Mutating a helical minibinder against a STAS domain protein

The target, a STAS domain-containing protein from Telmatospirillum: MDFEIKDFGGASELWLRGRLTFDANVTFRTIFETLGKKHGQRITADISGLDFIDSAGLGMLLLLKEASGDRLTLRSPRGQVNRLLSACHFHTIVPVTDWGDAAMEAGRDSRMCPAPGL

The starting binder, 92 residues long: DNDDDDFFNFFFQFLVLFESFKIILHIKKHHGFDDDDDDIKILIKQFKNNLSKFLDEFLNSIDDDEEDDEEDEEFAEAVEEFLKLYIKIFKK

The site was a mostly helical, hydrophobic surface that included target Phe22, Phe28, Leu58, Leu62, Leu63 and Leu84, with charges at Asp23, Arg29, Glu66 and Arg83. The binder laid its first helix across it, supported by its second.

All structures and binding outcomes here were predicted by computation, and none was measured. Each design was made by mutating the best binder so far, the template, and was ranked against it.

1. Glu19→Ala + Ile27→Met ranked about the same as the starting template. In the first helix, Ala19 still packed on target Gly59, Leu62 and Leu63, without placing a negative charge beside target Glu66, which now paired with binder Lys22. Met27 kept the contact with target Cys88. Removing the apparent repulsion brought no net gain.

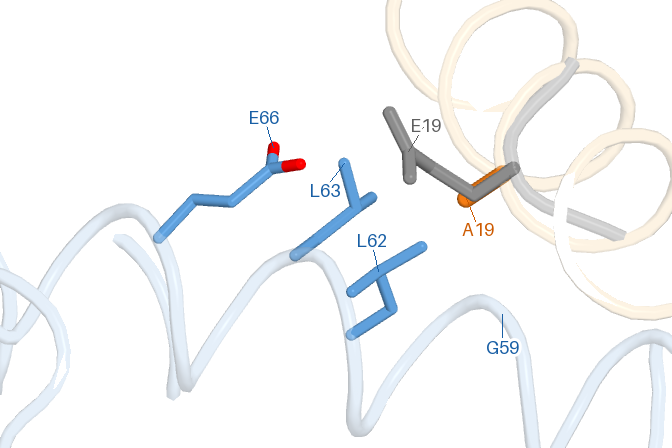
Glu19→Ala near target Gly59, Leu62, Leu63 and Glu66, with the old side chain gray, the new one orange and target residues blue. Only one of the repeated predictions is pictured each time, with dashes for its possible hydrogen bonds; a bond that most other predictions lack is treated as absent in the text.

2. Glu19→Lys + Leu43→Gly + Asn50→Ser + Lys53→Glu ranked far worse. Lys19 formed a salt bridge with target Glu66, but the second helix lost Leu43's packing on target Ser55 and Leu84 and Lys53's bridge to target Asp23. Those losses, plus glycine's tendency to destabilize helices, may have outweighed the new pair.

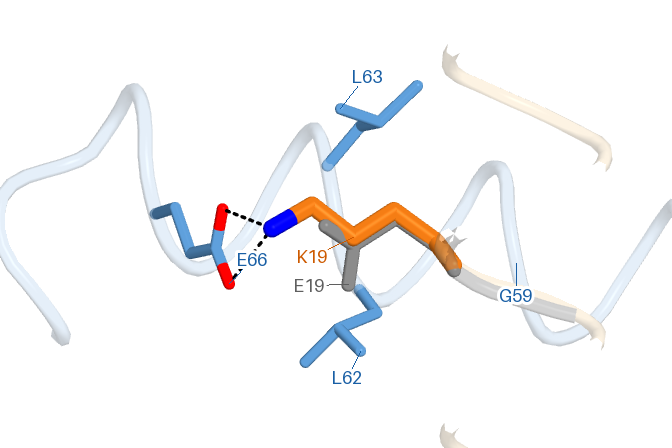
Glu19→Lys beside target Gly59, Leu62, Leu63 and Glu66.

3. Asn9→Tyr + Lys22→His + His30→Leu + Phe47→Thr came out worse. Binder position 9 traded a hydrogen bond to target Arg29 for packing on target Val26, while Thr47 gained a hydrogen bond to target Ser55. Binder positions 22 and 30 had no lasting contact before or after, and no single cause stood out.

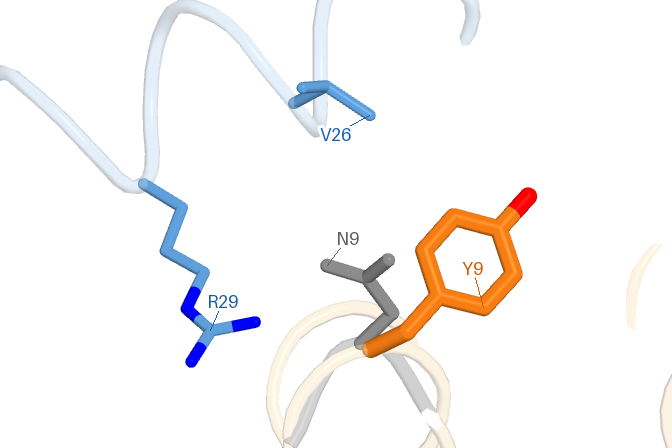
Asn9→Tyr with target Val26 and Arg29.

4. Glu19→Asn + Asp37→Tyr left the ranking essentially unchanged. Neutral Asn19 preserved the glutamate's packing. In a binder loop, Tyr37 settled against target Ala87, which the aspartate had only grazed, and binder Lys22 reached target Leu62. This extra packing apparently counted for little.

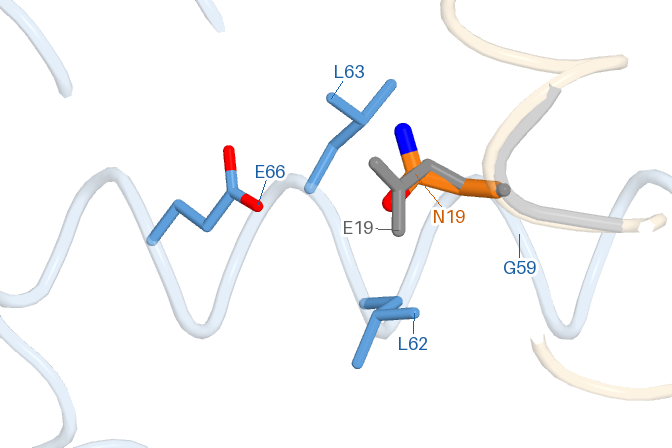
Glu19→Asn among target Gly59, Leu62, Leu63 and Glu66.

5. Asp5→Leu + Asp39→Gln + Leu43→Val ranked level with the template. The binder's aspartates had formed salt bridges with target Arg29 and Arg83, respectively, and both were lost. Gln39 rested on target Ala87 instead, and the shorter Val43 held target Leu84 but not Ser55. Neither bridge appeared essential.

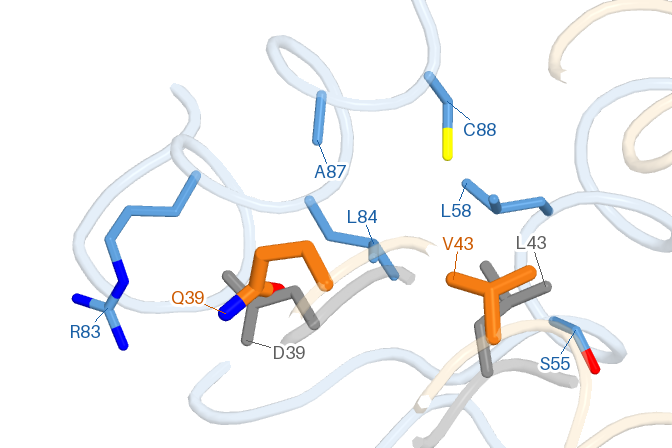
Leu43→Val and Asp39→Gln with target Ser55, Arg83, Leu84 and Ala87.

6. Phe8→Leu + Glu19→Arg + Ile40→Gln + Asn50→Arg made no real difference to the ranking. Arg19 and binder Lys22 both paired with target Glu66, and Gln40 hydrogen-bonded to the backbone of target Ala87. However, Leu8 scarcely reached target Arg29, and binder Lys53 lost its bridge to target Asp23. Gains and losses may have cancelled.

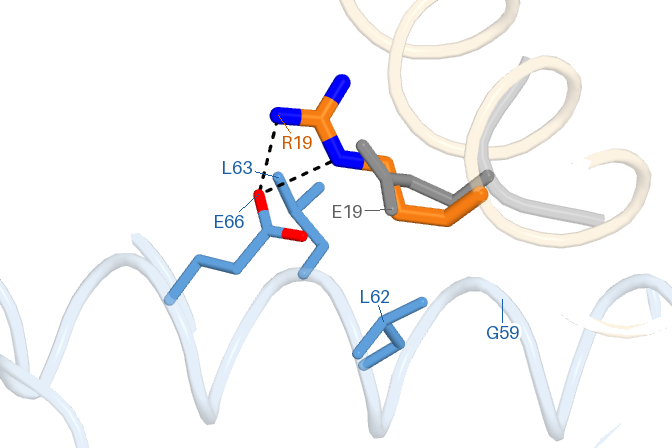
Glu19→Arg beside target Gly59, Leu62, Leu63 and Glu66.

7. With Asn9→Ser + Leu43→Thr, the ranking held steady. The shorter Ser9 gave up the hydrogen bond to target Arg29, and Thr43 touched target Ser55 but no longer Leu84. Both binder positions seemed able to accept a small polar side chain.

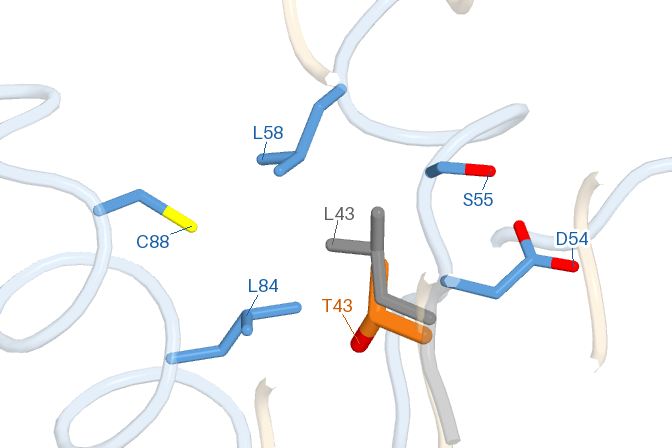
Leu43→Thr with target Asp54, Ser55, Leu58, Leu84 and Cys88.

8. Gln13→Glu + Glu19→Asp + Ile23→Leu + Asp37→Ala ranked about the same. Glu13 kept the packing on target Phe22 and Asn25, and Asp19 still placed a negative charge near target Glu66. Leu23 held target Leu58 and Phe90 but released Leu62, and binder Asp39 lost its salt bridge. These mostly conservative swaps probably preserved enough of the fit.

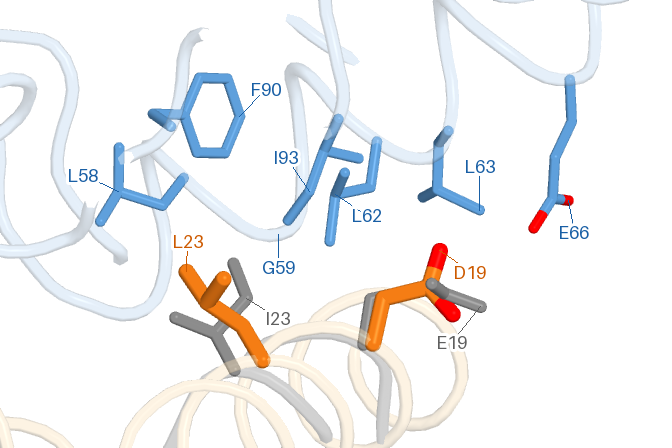
Glu19→Asp and Ile23→Leu with target Leu58, Leu62, Glu66 and Phe90.

9. Gln13→Asn + Lys22→Leu + His30→Thr + Asn50→Ser ranked worse. Asn13 kept its packing and added a hydrogen bond to target Asn25, while Leu22 and Thr30 made little or no contact. Ser50 only brushed target Phe22, where the asparagine had packed, so uncovering that ring may have contributed.

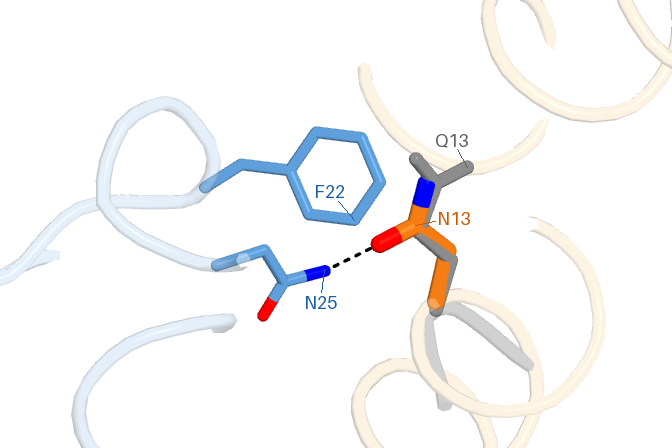
Gln13→Asn beside target Phe22 and Asn25.

10. Glu19→Asp + His30→Asp + Leu43→Asn produced a worse ranking. Asp19 and Asn43 gained hydrogen bonds to the target backbone at Leu63 and Ser55, respectively, and Asp30 stayed off the interface. The contacts did not explain the drop, though all three new residues are relatively poor helix formers and all sat in helices.

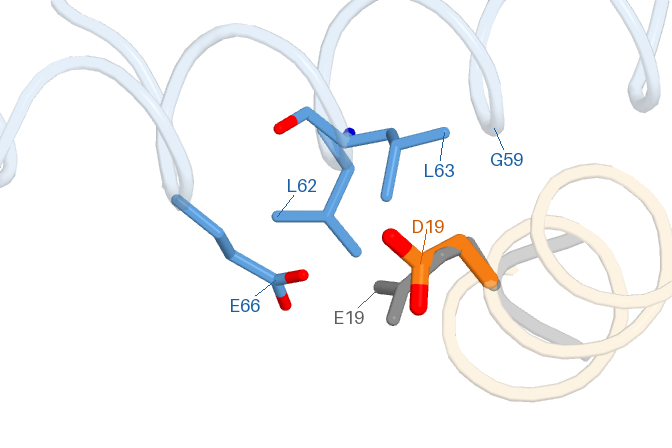
Glu19→Asp near target Gly59, Leu62, Leu63 and Glu66.

11. Leu15→Tyr + Glu19→His ranked on a par with the template. Tyr15 packed on target Leu63 as the leucine had, and His19 replaced the like-charge encounter with a hydrogen bond to target Glu66. Meanwhile, binder Phe12 exchanged its contact with target Leu63 for one with target Asn25.

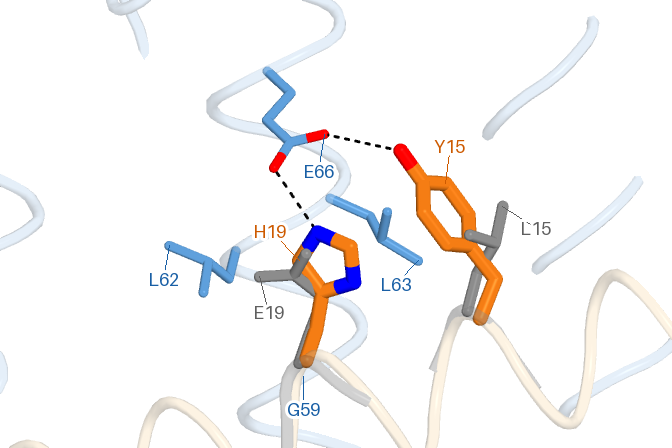
Glu19→His and Leu15→Tyr with target Gly59, Leu62, Leu63 and Glu66.

12. Phe12→Gln + Leu17→Trp + Gln46→Tyr + Lys53→His ranked far worse. The binder could not be placed reliably, so its new contacts were unknown. Phe12 had covered target Phe28, Arg29, Phe32 and Leu63, and Leu17 had met target Phe22. A polar group on the first patch or extra bulk on the second could have spoiled the fit.

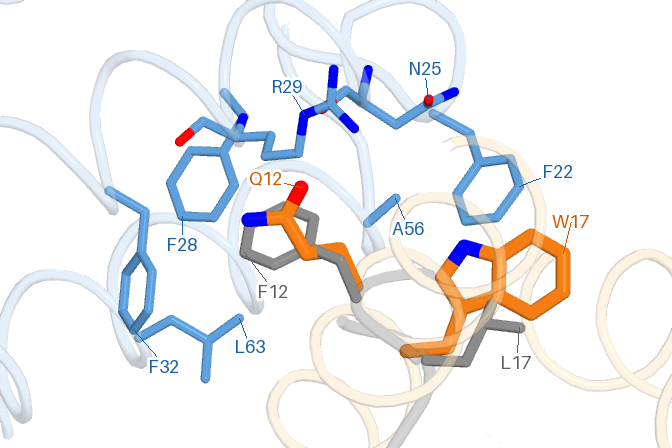
Phe12→Gln and Leu17→Trp with target Phe22, Phe28, Arg29, Phe32 and Leu63.

13. Asp5→Glu + His31→Tyr ranked better and became the template. Glu5 retained the salt bridge with target Arg29, though not the backbone hydrogen bond. At the other end of the first helix, His31 had only skimmed target Ala87, whereas Tyr31 packed on target His89. The larger ring plausibly extended the interface, but neither mutation was tested alone.

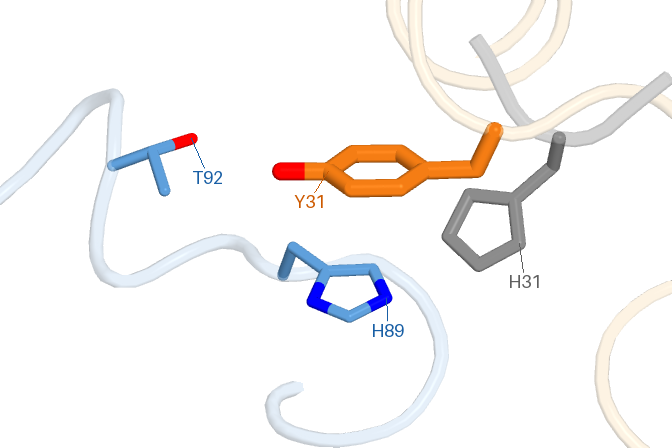
His31→Tyr near target His89 and Thr92, with the old binder laid onto the new pose.

14. Leu15→Phe + Glu19→Thr + Ile23→Glu + Lys53→Ser fared worse than the new template. Phe15 and Thr19 both packed on target Leu63. Glu23, however, lost target Leu58 and brought a charge against target Leu62 and Phe90, while Ser53 dropped the bridge to target Asp23. A carboxylate among hydrophobic groups was a likely cost.

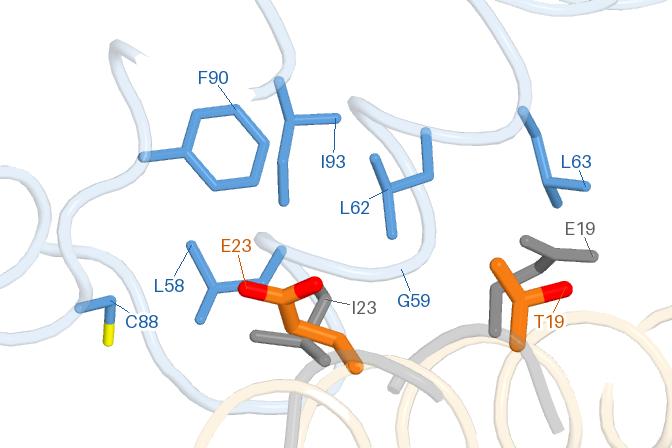
Glu19→Thr and Ile23→Glu with target Leu58, Leu62, Leu63 and Phe90.

15. Phe12→Leu + Leu15→Arg + Phe75→Leu ranked better, and all three were carried forward. Leu15 had hardly reached target Leu63, but Arg15 packed on it and bridged to target Glu66, a good match for a long chain with a positive tip. Leu12 kept target Phe28, Arg29 and Phe32 while releasing Leu63, and binder Val16 gained target Phe28. Leu75, in the third helix, made no steady contact.

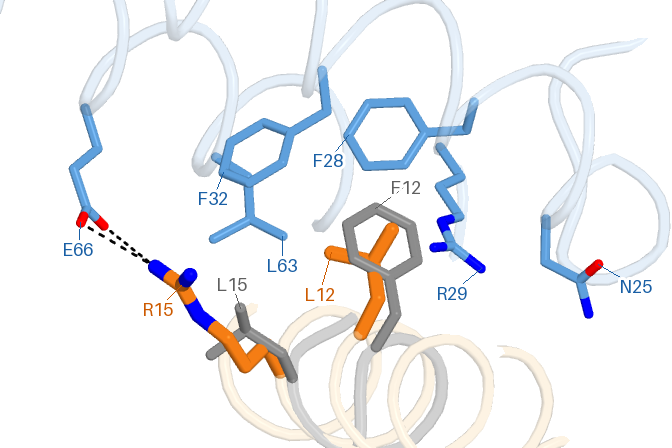
Phe12→Leu and Leu15→Arg with target Phe28, Arg29, Phe32, Leu63 and Glu66.

16. Val16→Ile + Lys45→Ser ranked about the same, so the template stayed. Ile16 met target Phe28, Ala56 and Met60 just as the valine had, suggesting room for an extra carbon but no reward for it. Binder position 45 remained off the interface.

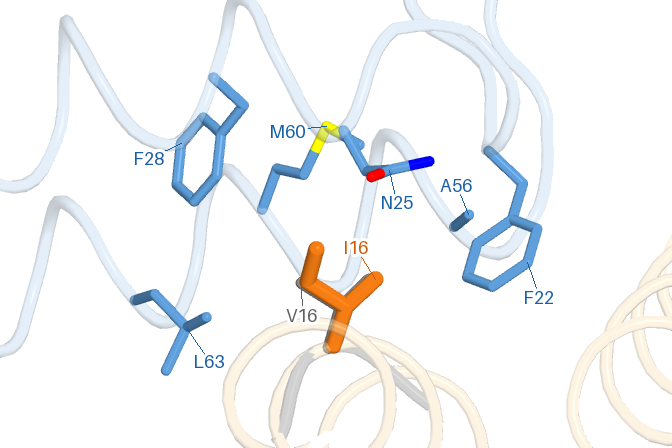
Val16→Ile among target Phe28, Ala56 and Met60.

17. After Phe8→Leu + Val16→Glu + Glu19→Leu, the ranking was worse. Leu8 still lay on target Arg29, and Leu19 lost target Gly59. Glu16 left target Phe28 and Ala56 and sat against target Met60 and Leu63. Since binder positions 8 and 19 had tolerated earlier changes, the charge in this nonpolar spot was the likeliest cause.

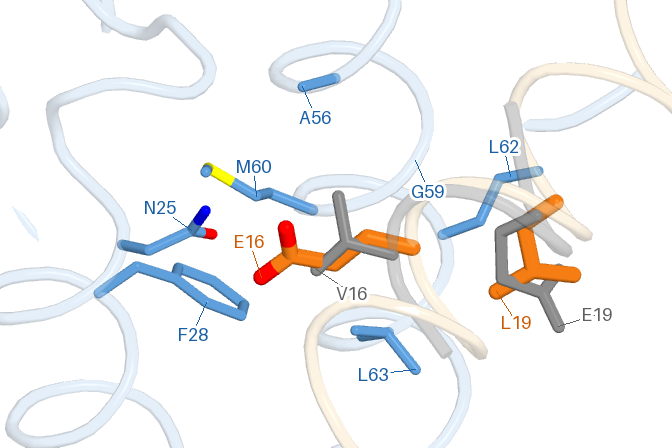
Val16→Glu and Glu19→Leu with target Phe28, Ala56, Gly59, Met60 and Leu63.

18. Phe8→Tyr + Leu12→Phe + Phe54→Asp ranked worse. The restored Phe12 regained target Leu63, but binder Val16 lost target Phe28, hinting that leucine at 12 let its neighbor fit more closely. Tyr8 made only glancing contact with target Arg29. In the second helix, Asp54 put a charge where a ring had met target Phe22. Any of these could have hurt.

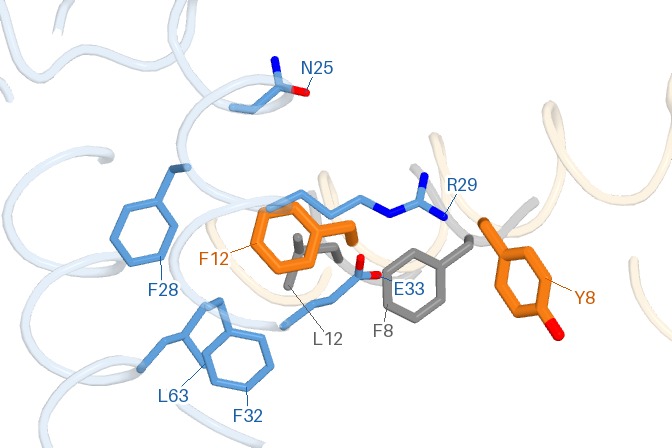
Leu12→Phe and Phe8→Tyr with target Phe28, Arg29, Phe32 and Leu63.

19. Ile27→Leu + Lys29→Tyr + Asp39→Tyr + Glu57→Gly ranked better and was adopted. Asp39 had been only loosely engaged in the template, whereas Tyr39 packed on target Leu84 and Ala87, a nonpolar patch that may suit a ring. Leu27 kept target Cys88, and Tyr29 and Gly57 had no stable contacts. Binder Tyr31 gained a hydrogen bond to target Thr92 and binder Phe33 reached target His89, although binder Ile23 lost target Phe90. No single mutation could be credited.

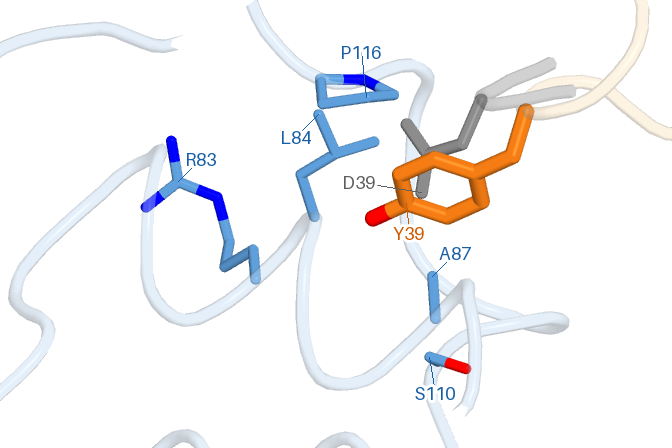
Asp39→Tyr near target Arg83, Leu84 and Ala87, with the old binder laid onto the new pose.

Design 19 was the best overall. It combined the mutations of designs 13, 15 and 19, ranked far better than the start and had a confidently predicted interface.

Its sequence: DNDDEDFFNFFLQFRVLFESFKIILHLKYHYGFDDDDDYIKILIKQFKNNLSKFLDGFLNSIDDDEEDDEEDEELAEAVEEFLKLYIKIFKK

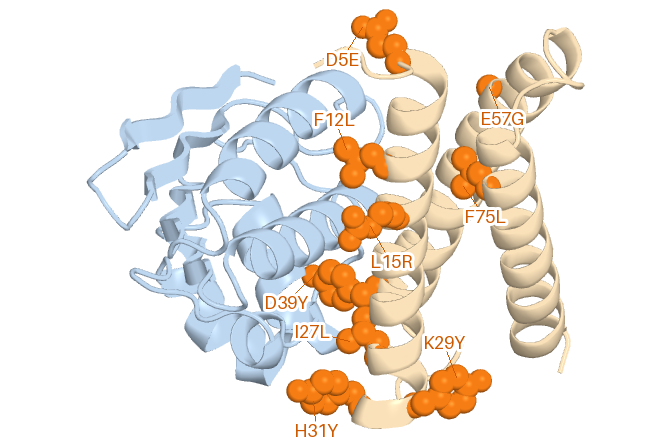
The final complex, with the target pale blue, the binder pale orange and side chains that differ from the start as orange spheres.

For this target, the predictions favored a hydrophobic stripe along the binder's first helix: Leu12 on target Phe28 and Phe32, valine or isoleucine at 16 on target Ala56 and Met60, Ile23 on target Leu58 and Leu62, and Leu27 on target Cys88. Binder Leu17 and Phe54 covered target Phe22. The better designs also placed tyrosines at binder positions 31 and 39, against target His89 and Leu84 respectively, though always alongside other mutations.

Around that core, the favored design matched polar groups: binder Arg15 with target Glu66, binder Lys53 with target Asp23, binder Ser20 with target Ser55, and binder Glu5 and Asn9 with target Arg29. Binder position 19 accepted varied side chains, but no design that changed it ranked better.

The predictions went against designs with acids at binder positions 16, 23 or 54, glycine at 43, or glutamine at 12 together with tryptophan at 17. Every design that replaced binder Lys53 or His30 also ranked worse, for His30 without an explanation in the contacts. All these mutations came in groups, so each is a reason for caution rather than a proven cause.